Target, a lipoyl-binding domain-containing protein from Alphaproteobacteria: MSDLKDITLPDLGEGVTEATLVEWLVETGAAFKAGDTLVEIMTDKVSMEVDAAEDGTLVETLVANDTEVAAGTILGQYRPAGA

Starting antibody Fv: VH: QVQLTESGPGLVAPSQSLSITCTVSGFTLSLGRMHWVRQPPGKGLEWLVVIDHRGDTYYNSALKSRLSISKDNSKSQVFLKMNSLQTDDTAMYYCARSSQMDYWGQGTTLTVSS VL: DIELTQSPATLSVTPGDSVSLSCRASQSIEIFLHWYQQKSHESPRLLIKYASESASGIPSRFSGSGSGTDFTLSINSVETEDFGMYFCQQYVLGRLTFGGGTKLEIK

A model of the two together, with the target as the first chain:
């Protein structure tokens, strides 16, 4: 899968090592544009968005909704547009 | 290109209501979070309200009784209503997306004057 | 509610000076603080997210530091295009607040 890129849990800062993946906003197989929110993450204090860096298509979700995840976890994979 | 464009009435009399629209393009409104923020002339920024992808809303508590937000995903539009306008509601009104507010509209000016 | 206090209110400098702007939170917000620049007659522009991470396209002379309650925006070697207002912002517990701003002006 030479054209797939990972969707990784962003750096949550010092002392915050876990979050909950609240909801995938894009379904597997769906196209998205740069700036679209792909997934919502929640810590005990804030809800955060993981936005698309570029146009693409969601290929696989590796973490289900309402699942606790650690920093650096690969949440899913996408294919960039034009790959 | 992500773009946000506010439009509103410009001038409104006291005690009337404000209705302003944010039209978005370059991203999918149904997947995002949208805010309204205002700035009185020469003053700082005041957050008003957010609507999330589910349609859930959270309001600035000091203004909650006068504000409502809604959206129409099919038209890519977000709407702000504010009741019982007073002269100190005179401000630039901005829409902005996401919790990081990485994109802002150009703003629309509201003047509340007799 | 979490209050953000920015200081100083106004900072007068000569281009080439290095400066630090302060934002202090009334209770810990960990790293969930963002910094914005607003030039005259423009909309705010995101500079720094999560206390220290530069936004896309921001010159390297801008940097952020801090966590908990005390945060700093640093500008190394101020350029004439940097004059304007700077705001900090937090989004903790579903409520968003801005600091009162610091005006960076030419001496």
């Amino acid at each position: 899968m030479s054209d797939l890129k990972d969707i990784t849990l962003p750096d949550l800062g010092e002392g915050v090592t876990e979050a909950t993946l609240v909801e995938w906003l894009v379904e597997t197989g769906a196209a998205f544009k740069a700036g679209d929110t792909l997934v919502e993450i929640m810590t005990d204090k804030v809800s955060m968005e993981v936005d698309a860096a570029e146009d693409g298509t969601l290929v696989e979700t590796l973490v289900a909704n309402d699942t606790e995840v650690a920093a650096g976890t690969i949440l899913g994979q996408y294919r960039p547009a034009g790959a | 290109q992500v773009q946000l464009t506010e439009s509103g009435p410009g001038l409104v009399a006291p005690s009337q209501s404000l209705s302003i629209t944010c039209t978005v393009s370059g991203f999918t409104l149904s997947l995002g979070r949208m805010h309204w923020v205002r700035q009185p002339p020469g003053k700082g920024l005041e957050w008003l309200v957010v609507i999330d992808h589910r349609g859930d809303t959270y309001y600035n508590s000091a203004l909650k009784s006068r504000l409502s937000i809604s959206k129409d995903n099919s038209k890519s539009q977000v709407f702000l209503k504010m009741n019982s306008l007073q002269t100190d509601d005179t401000a630039m009104y901005y829409c902005a997306r996401s919790s990081q507010m990485d994109y802002w509209g150009q703003g629309t000016t509201l003047t509340v004057s007799s | 509610d979490i209050e953000l206090t920015q200081s100083p209110a106004t900072l007068s400098v000569t281009p080439g000076d290095s400066v630090s702007l302060s934002c202090r939170a009334s209770q810990s917000i960990e790293i969930f603080l963002h910094w914005y620049q607003q030039k005259s007659h423009e909309s705010p522009r995101l500079l720094i997210k999560y206390a220290s991470e530069s936004a896309s396209g921001i010159p390297s002379r801008f940097s952020g530091s801090g966590s908990g309650t005390d945060f700093t925006l640093s500008i190394n070697s101020v350029e004439t295009e940097d004059f304007g207002m700077y705001f900090c912002q937090q989004y903790v517990l579903g409520r968003l607040t801005f600091g009162g701003g610091t005006k960076l002006e030419i001496k």

The site centres on the target's stretch from Thr43 to Asp51. The heavy chain faces a largely acidic surface that includes Glu23, Asp36, Glu40, Glu49 and Asp51, with Leu25 and Thr37 alongside. The light chain meets Lys45, Val46, Met48 and the loop at Leu12 and Gly13.

Binder residues carry H: or L: for their chain and are numbered sequentially along it, while target residues have no prefix. Each step mutates the parent, the best design so far. All structures and binding effects here come from computation, not experiment.

## Step 1: H:R54T/H:S99A

H:Arg54 forms salt bridges with Glu23 and Glu40, and H:Ser99 hydrogen-bonds to Glu49 through both backbone and side chain. The double mutant is predicted to bind far worse, and the model cannot place it reliably. Removing a positive charge and a hydroxyl from this acidic face is a plausible cause, though their shares cannot be separated.

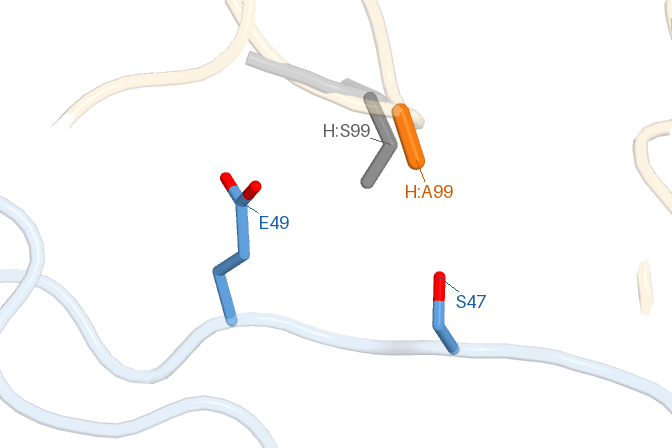
H:S99A beside Ser47 and Glu49, with the old side chain in gray, the new one in orange and target residues in blue. Only one of the repeated predictions is pictured each time, with dashes for its possible hydrogen bonds; the description keeps to bonds found in a majority of the models.

## Step 2: H:L31M/H:R97T

H:Leu31 rests against Leu25 and Asp36, and its backbone hydrogen-bonds to Thr37. H:Arg97 lies against Gly35 and bonds to its backbone. This variant scores far below the parent, again without a dependable binding geometry. Threonine probably cannot reach Gly35, and flexible methionine may fit less snugly than leucine, but either could be responsible.

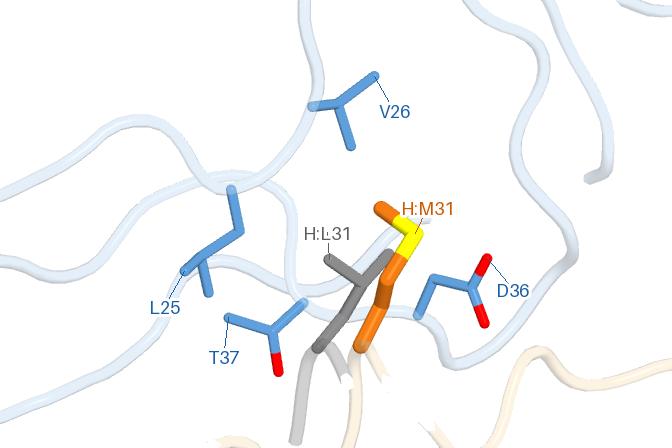
H:L31M with Leu25, Val26, Asp36 and Thr37.

## Step 3: H:G32N/L:L93Y

H:Gly32 only grazes Thr37, and L:Leu93 makes a backbone-to-backbone hydrogen bond with Lys45. Together the mutations are expected to enhance affinity, and this design becomes the parent.

H:Asn32 hydrogen-bonds to Asp36, while L:Tyr93 keeps the backbone bond and adds packing and further hydrogen bonding with Lys45. Nearby, H:Leu31 gains contact with Val26 and a bond to the Thr37 backbone. These gains apparently outweigh the loss of the H:Arg97 bond to Gly35 and the L:Glu30 salt bridge with Lys45. This step alone cannot say which mutation matters.

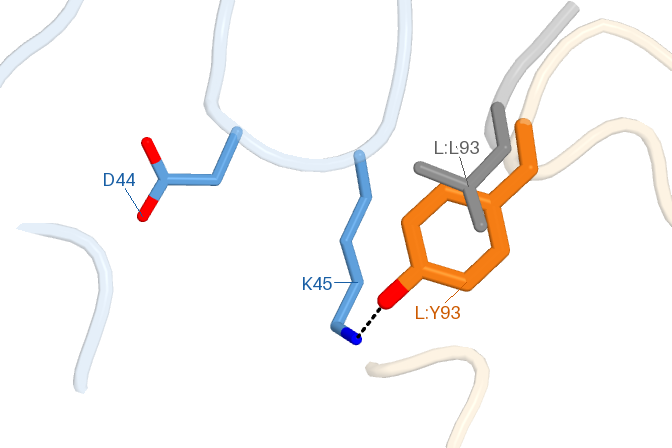
L:L93Y with Asp44 and Lys45.

## Step 4: H:H53Y/H:Q100K

H:His53 hydrogen-bonds to Glu23 and leans on Leu25, whereas H:Gln100 hardly reaches Asp51. The pair outperforms the parent in silico, and both mutations are carried forward.

H:Tyr53 gives up the Glu23 bond but covers both Leu25 and Thr37. H:Lys100 forms salt bridges with Glu49 and Asp51, although H:Arg54 loses its bridge to Glu40 and H:Arg33 its bond to Ser47. Broader ring packing and an added charge among carboxylates are both reasonable explanations, and neither is tested alone.

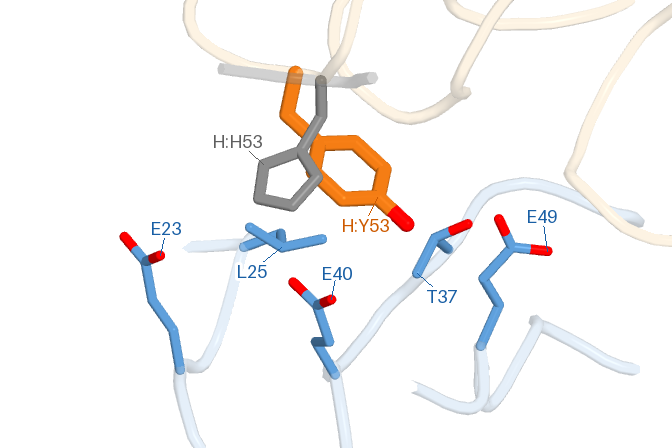
H:H53Y with Glu23, Leu25, Thr37, Glu40 and Glu49.

## Step 5: L:F32N

The ring of L:Phe32 sits against Thr43, Val46 and Met48. With asparagine there, the design is more likely to bind, by the model, and takes over as parent.

L:Asn32 still touches Val46 and now hydrogen-bonds to the backbone of Ser47. L:Tyr50 also gains a bond to the backbone of Glu49, and L:Glu30 settles against Val46. The smaller, polar residue seems to let the light chain engage the exposed backbone of this strand, which a phenyl ring cannot hydrogen-bond to.

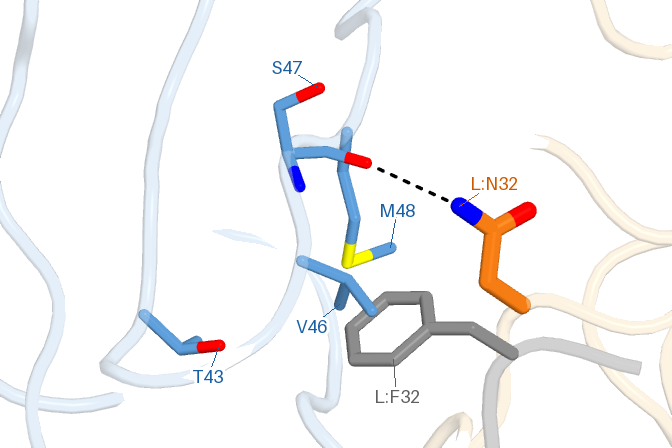
L:F32N with Thr43, Val46, Ser47 and Met48.

## Step 6: L:Y50K

L:Tyr50 lies on Met48 and hydrogen-bonds to the Glu49 backbone. Lysine in its place is expected to reduce affinity sharply, so tyrosine stays.

L:Lys50 retains contact with Met48 but not the backbone bond, and H:Lys100 loses its salt bridge to Glu49. The target's acidity evidently does not make a positive charge useful everywhere. This position probably needs tyrosine's combination of a flat ring and a well-placed hydroxyl.

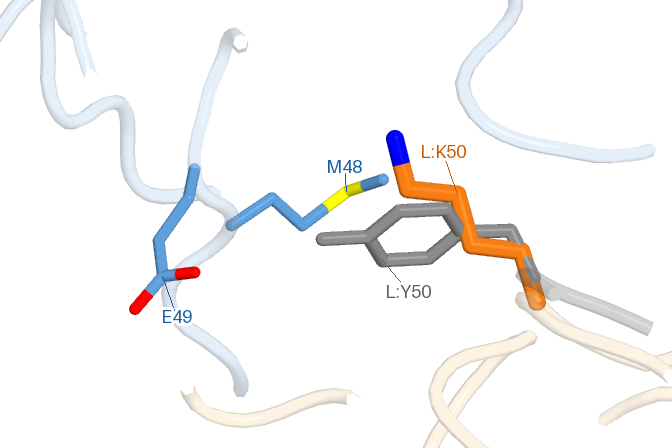
L:Y50K with Met48 and Glu49.

## Step 7: H:T28S

H:Thr28 hydrogen-bonds to Asp36 with its backbone and its side chain. The serine variant scores below the parent and is dropped. Although it keeps a hydroxyl, H:Ser28 makes only faint contact with Asp36. Threonine's branching methyl may hold the residue in the orientation that those bonds require.

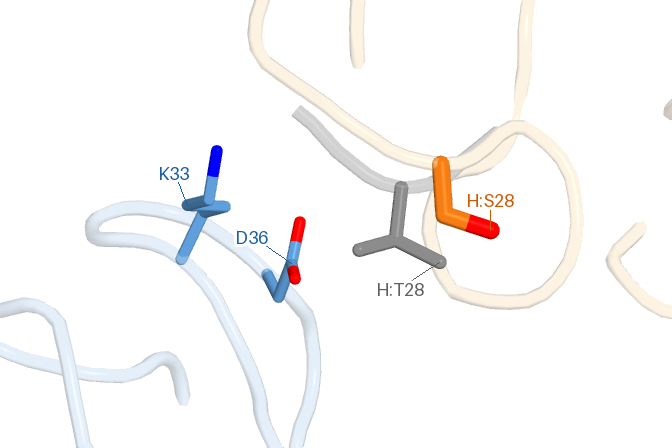
H:T28S with Lys33 and Asp36.

## Step 8: H:N32R/H:S98T

H:Asn32 hydrogen-bonds to Asp36, and H:Ser98 just brushes Glu49. By the model, this pair is much less likely to bind, and no trustworthy complex emerges. Arginine may be too long for the space asparagine fills, though crowding from the added methyl at H:98 cannot be excluded.

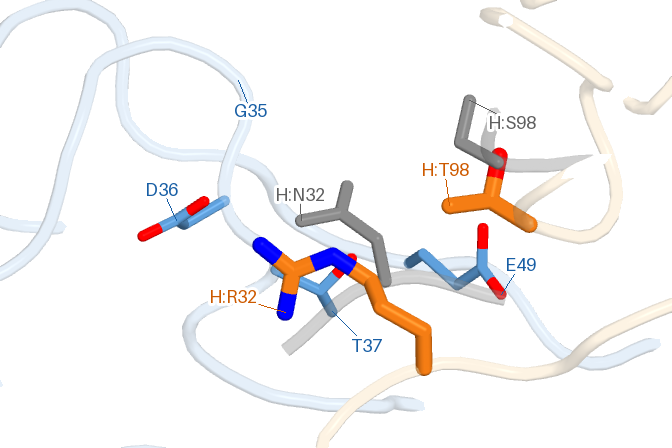
H:N32R/H:S98T with Gly35, Asp36, Thr37 and Glu49.

## Step 9: H:R33K/H:S99G

H:Arg33 forms salt bridges with Glu40 and Glu49, and H:Ser99 hydrogen-bonds to Glu49. The variant underperforms in silico, leaving the parent in place.

H:Lys33 bridges only to Glu40, and H:Gly99 scarcely meets Glu49. Both mutations thus loosen the hold on the same glutamate, which is the likely cost. Lysine preserves the charge but lacks the broad guanidinium group that can span neighbouring carboxylates.

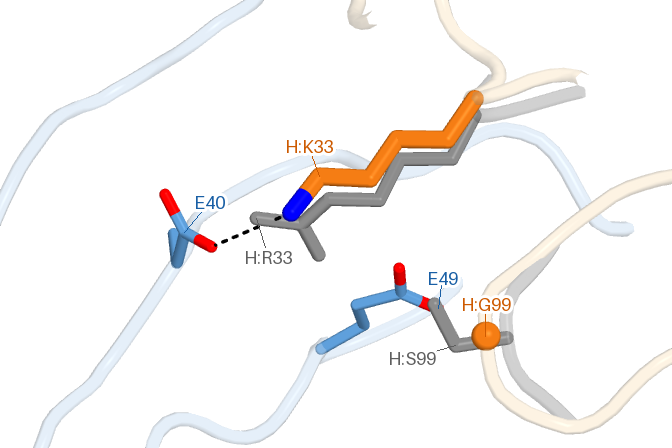
H:R33K/H:S99G with Glu40 and Glu49.

## Step 10: L:Y93L

This mutation restores the starting residue where L:Tyr93 packs against Lys45. Predicted binding is about the same, and the parent keeps tyrosine.

L:Leu93 makes only a glancing contact with Met42, so the ring's packing on Lys45 appears dispensable. That points to H:G32N as the more useful half of step 3, although the surrounding design has changed since then.

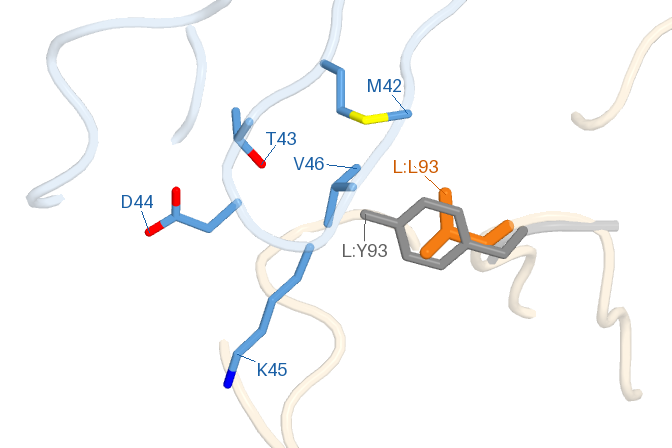
L:Y93L with Met42, Thr43, Asp44, Lys45 and Val46.

## Step 11: L:E53Q

L:Glu53 has no persistent contact with the target. The glutamine variant scores level with the parent and is not adopted. L:Gln53 skims Pro10 and Asp11, and H:Tyr53 picks up a hydrogen bond to Glu40. The mutated residue is probably too peripheral for its charge to matter.

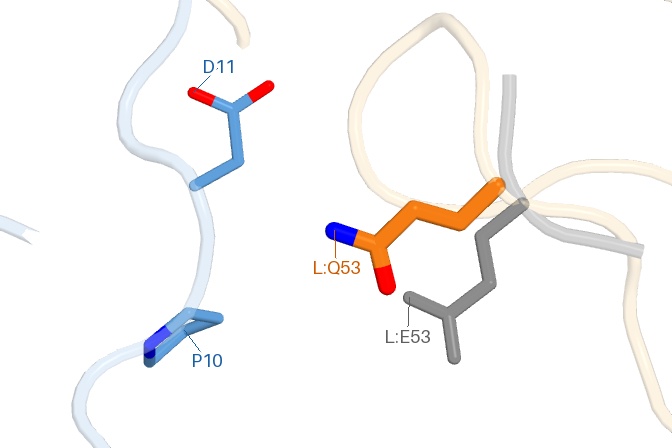
L:E53Q with Pro10 and Asp11.

## Step 12: L:I29L

L:Ile29 is in marginal contact with Val46. Leucine leaves the expected affinity essentially unchanged, and isoleucine is retained. L:Leu29 touches Val46 just as lightly, consistent with a position that contributes little directly.

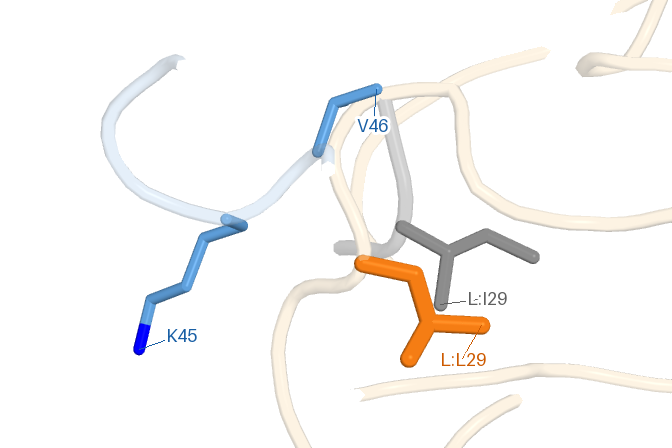
L:I29L with Lys45 and Val46.

## Step 13: H:N32K

Here H:Asn32, the hydrogen-bond partner of Asp36, is replaced on its own. The design is predicted to bind much worse and is set aside.

H:Lys32 itself looks well connected: it bonds to Thr37 and the Gly35 backbone, lies against Asp36 and forms a salt bridge with Asp51. However, H:Thr28 loses its backbone bond to Asp36, H:Leu31 its bond to the Thr37 backbone, and H:Tyr53 its packing on Thr37. The long side chain appears to make its contacts by displacing its neighbours, which would also fit the arginine result in step 8.

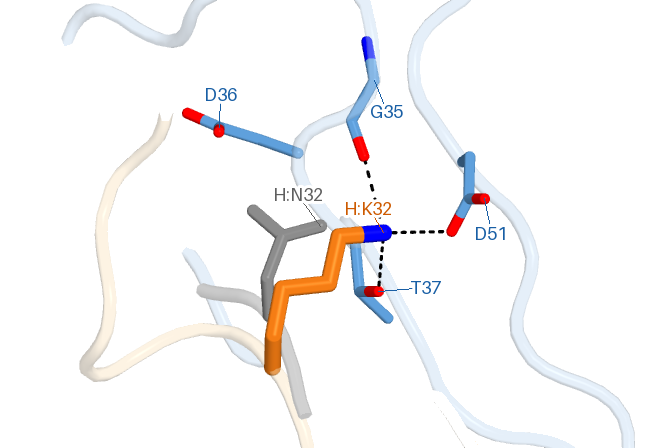
H:N32K with Gly35, Asp36, Thr37 and Asp51.

## Step 14: L:I31L/L:Y50Q

L:Ile31 sits on Leu12 and Gly13, while L:Tyr50 engages Met48 and the Glu49 backbone. The combination underperforms the parent in silico and is not kept.

L:Leu31 holds only Gly13, and L:Gln50 loses the backbone bond and most of the contact with Met48. Thinner packing at either position could explain the decline.

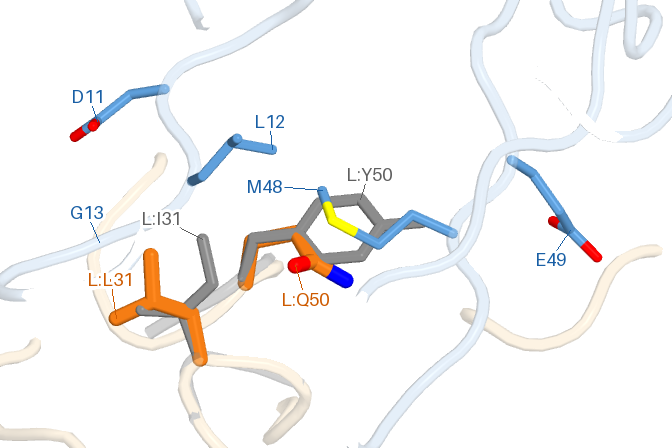
L:I31L/L:Y50Q with Asp11, Leu12, Gly13, Met48 and Glu49.

## Step 15: H:G26Q/L:Y50M

H:Gly26 lies at the fringe near Lys33, and L:Tyr50 again starts with its Met48 packing and Glu49 backbone bond. These mutations are expected to reduce affinity, so the parent stands.

H:Gln26 stays at the fringe. L:Met50 packs against Met48 but makes no bond to Glu49. Every replacement tried for L:Tyr50 loses that bond, making it a plausible common cause, although removing the glycine could also strain the heavy-chain loop.

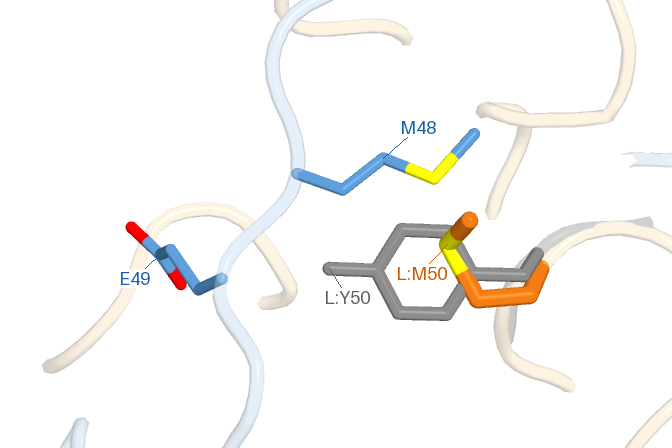
L:Y50M with Met48 and Glu49.

## The resulting design

The best design is the one from step 5, carrying H:G32N/H:H53Y/H:Q100K/L:F32N/L:L93Y. It is predicted to bind far better than the starting antibody, with a confidently modelled interface.

Final sequence: VH: QVQLTESGPGLVAPSQSLSITCTVSGFTLSLNRMHWVRQPPGKGLEWLVVIDYRGDTYYNSALKSRLSISKDNSKSQVFLKMNSLQTDDTAMYYCARSSKMDYWGQGTTLTVSS VL: DIELTQSPATLSVTPGDSVSLSCRASQSIEINLHWYQQKSHESPRLLIKYASESASGIPSRFSGSGSGTDFTLSINSVETEDFGMYFCQQYVYGRLTFGGGTKLEIK

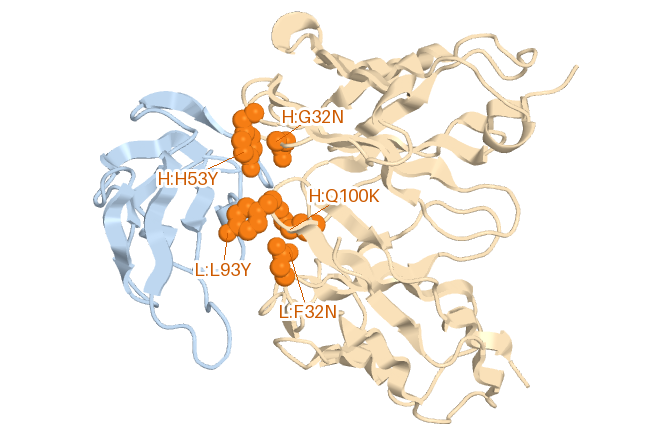
The final complex, with the target in pale blue, the binder in pale orange and side chains that differ from the start as orange spheres.

## What this target wants

On the acidic face, the predictions favor positive charges that reach specific partners: H:Arg33 to Glu40 and Glu49, H:Arg54 to Glu23, and H:Lys100 to Glu49 and Asp51, with H:Ser99 also bonding to Glu49. Around Asp36 they favor compact hydrogen-bonding residues, H:Thr28 and H:Asn32. Beside these, H:Leu31 and H:Tyr53 cover Leu25 and Thr37, and H:Arg97 rests on Gly35.

In the light chain, the model prefers L:Asn32 and L:Tyr50, which pair packing on Val46 and Met48 with bonds to the strand's backbone, while L:Ile31 covers Leu12 and Gly13. The support is most direct for H:Thr28, H:Asn32, L:Asn32 and L:Tyr50, since the other residues just named were changed only in pairs. Positions L:29, L:53 and L:93 tolerate the substitutions tried.

The predictions argue against long basic side chains at H:32, serine at H:28, phenylalanine at L:32, replacing L:Tyr50, and weakening the contacts around Glu49. A new salt bridge is not expected to help if it costs the neighbouring backbone hydrogen bonds.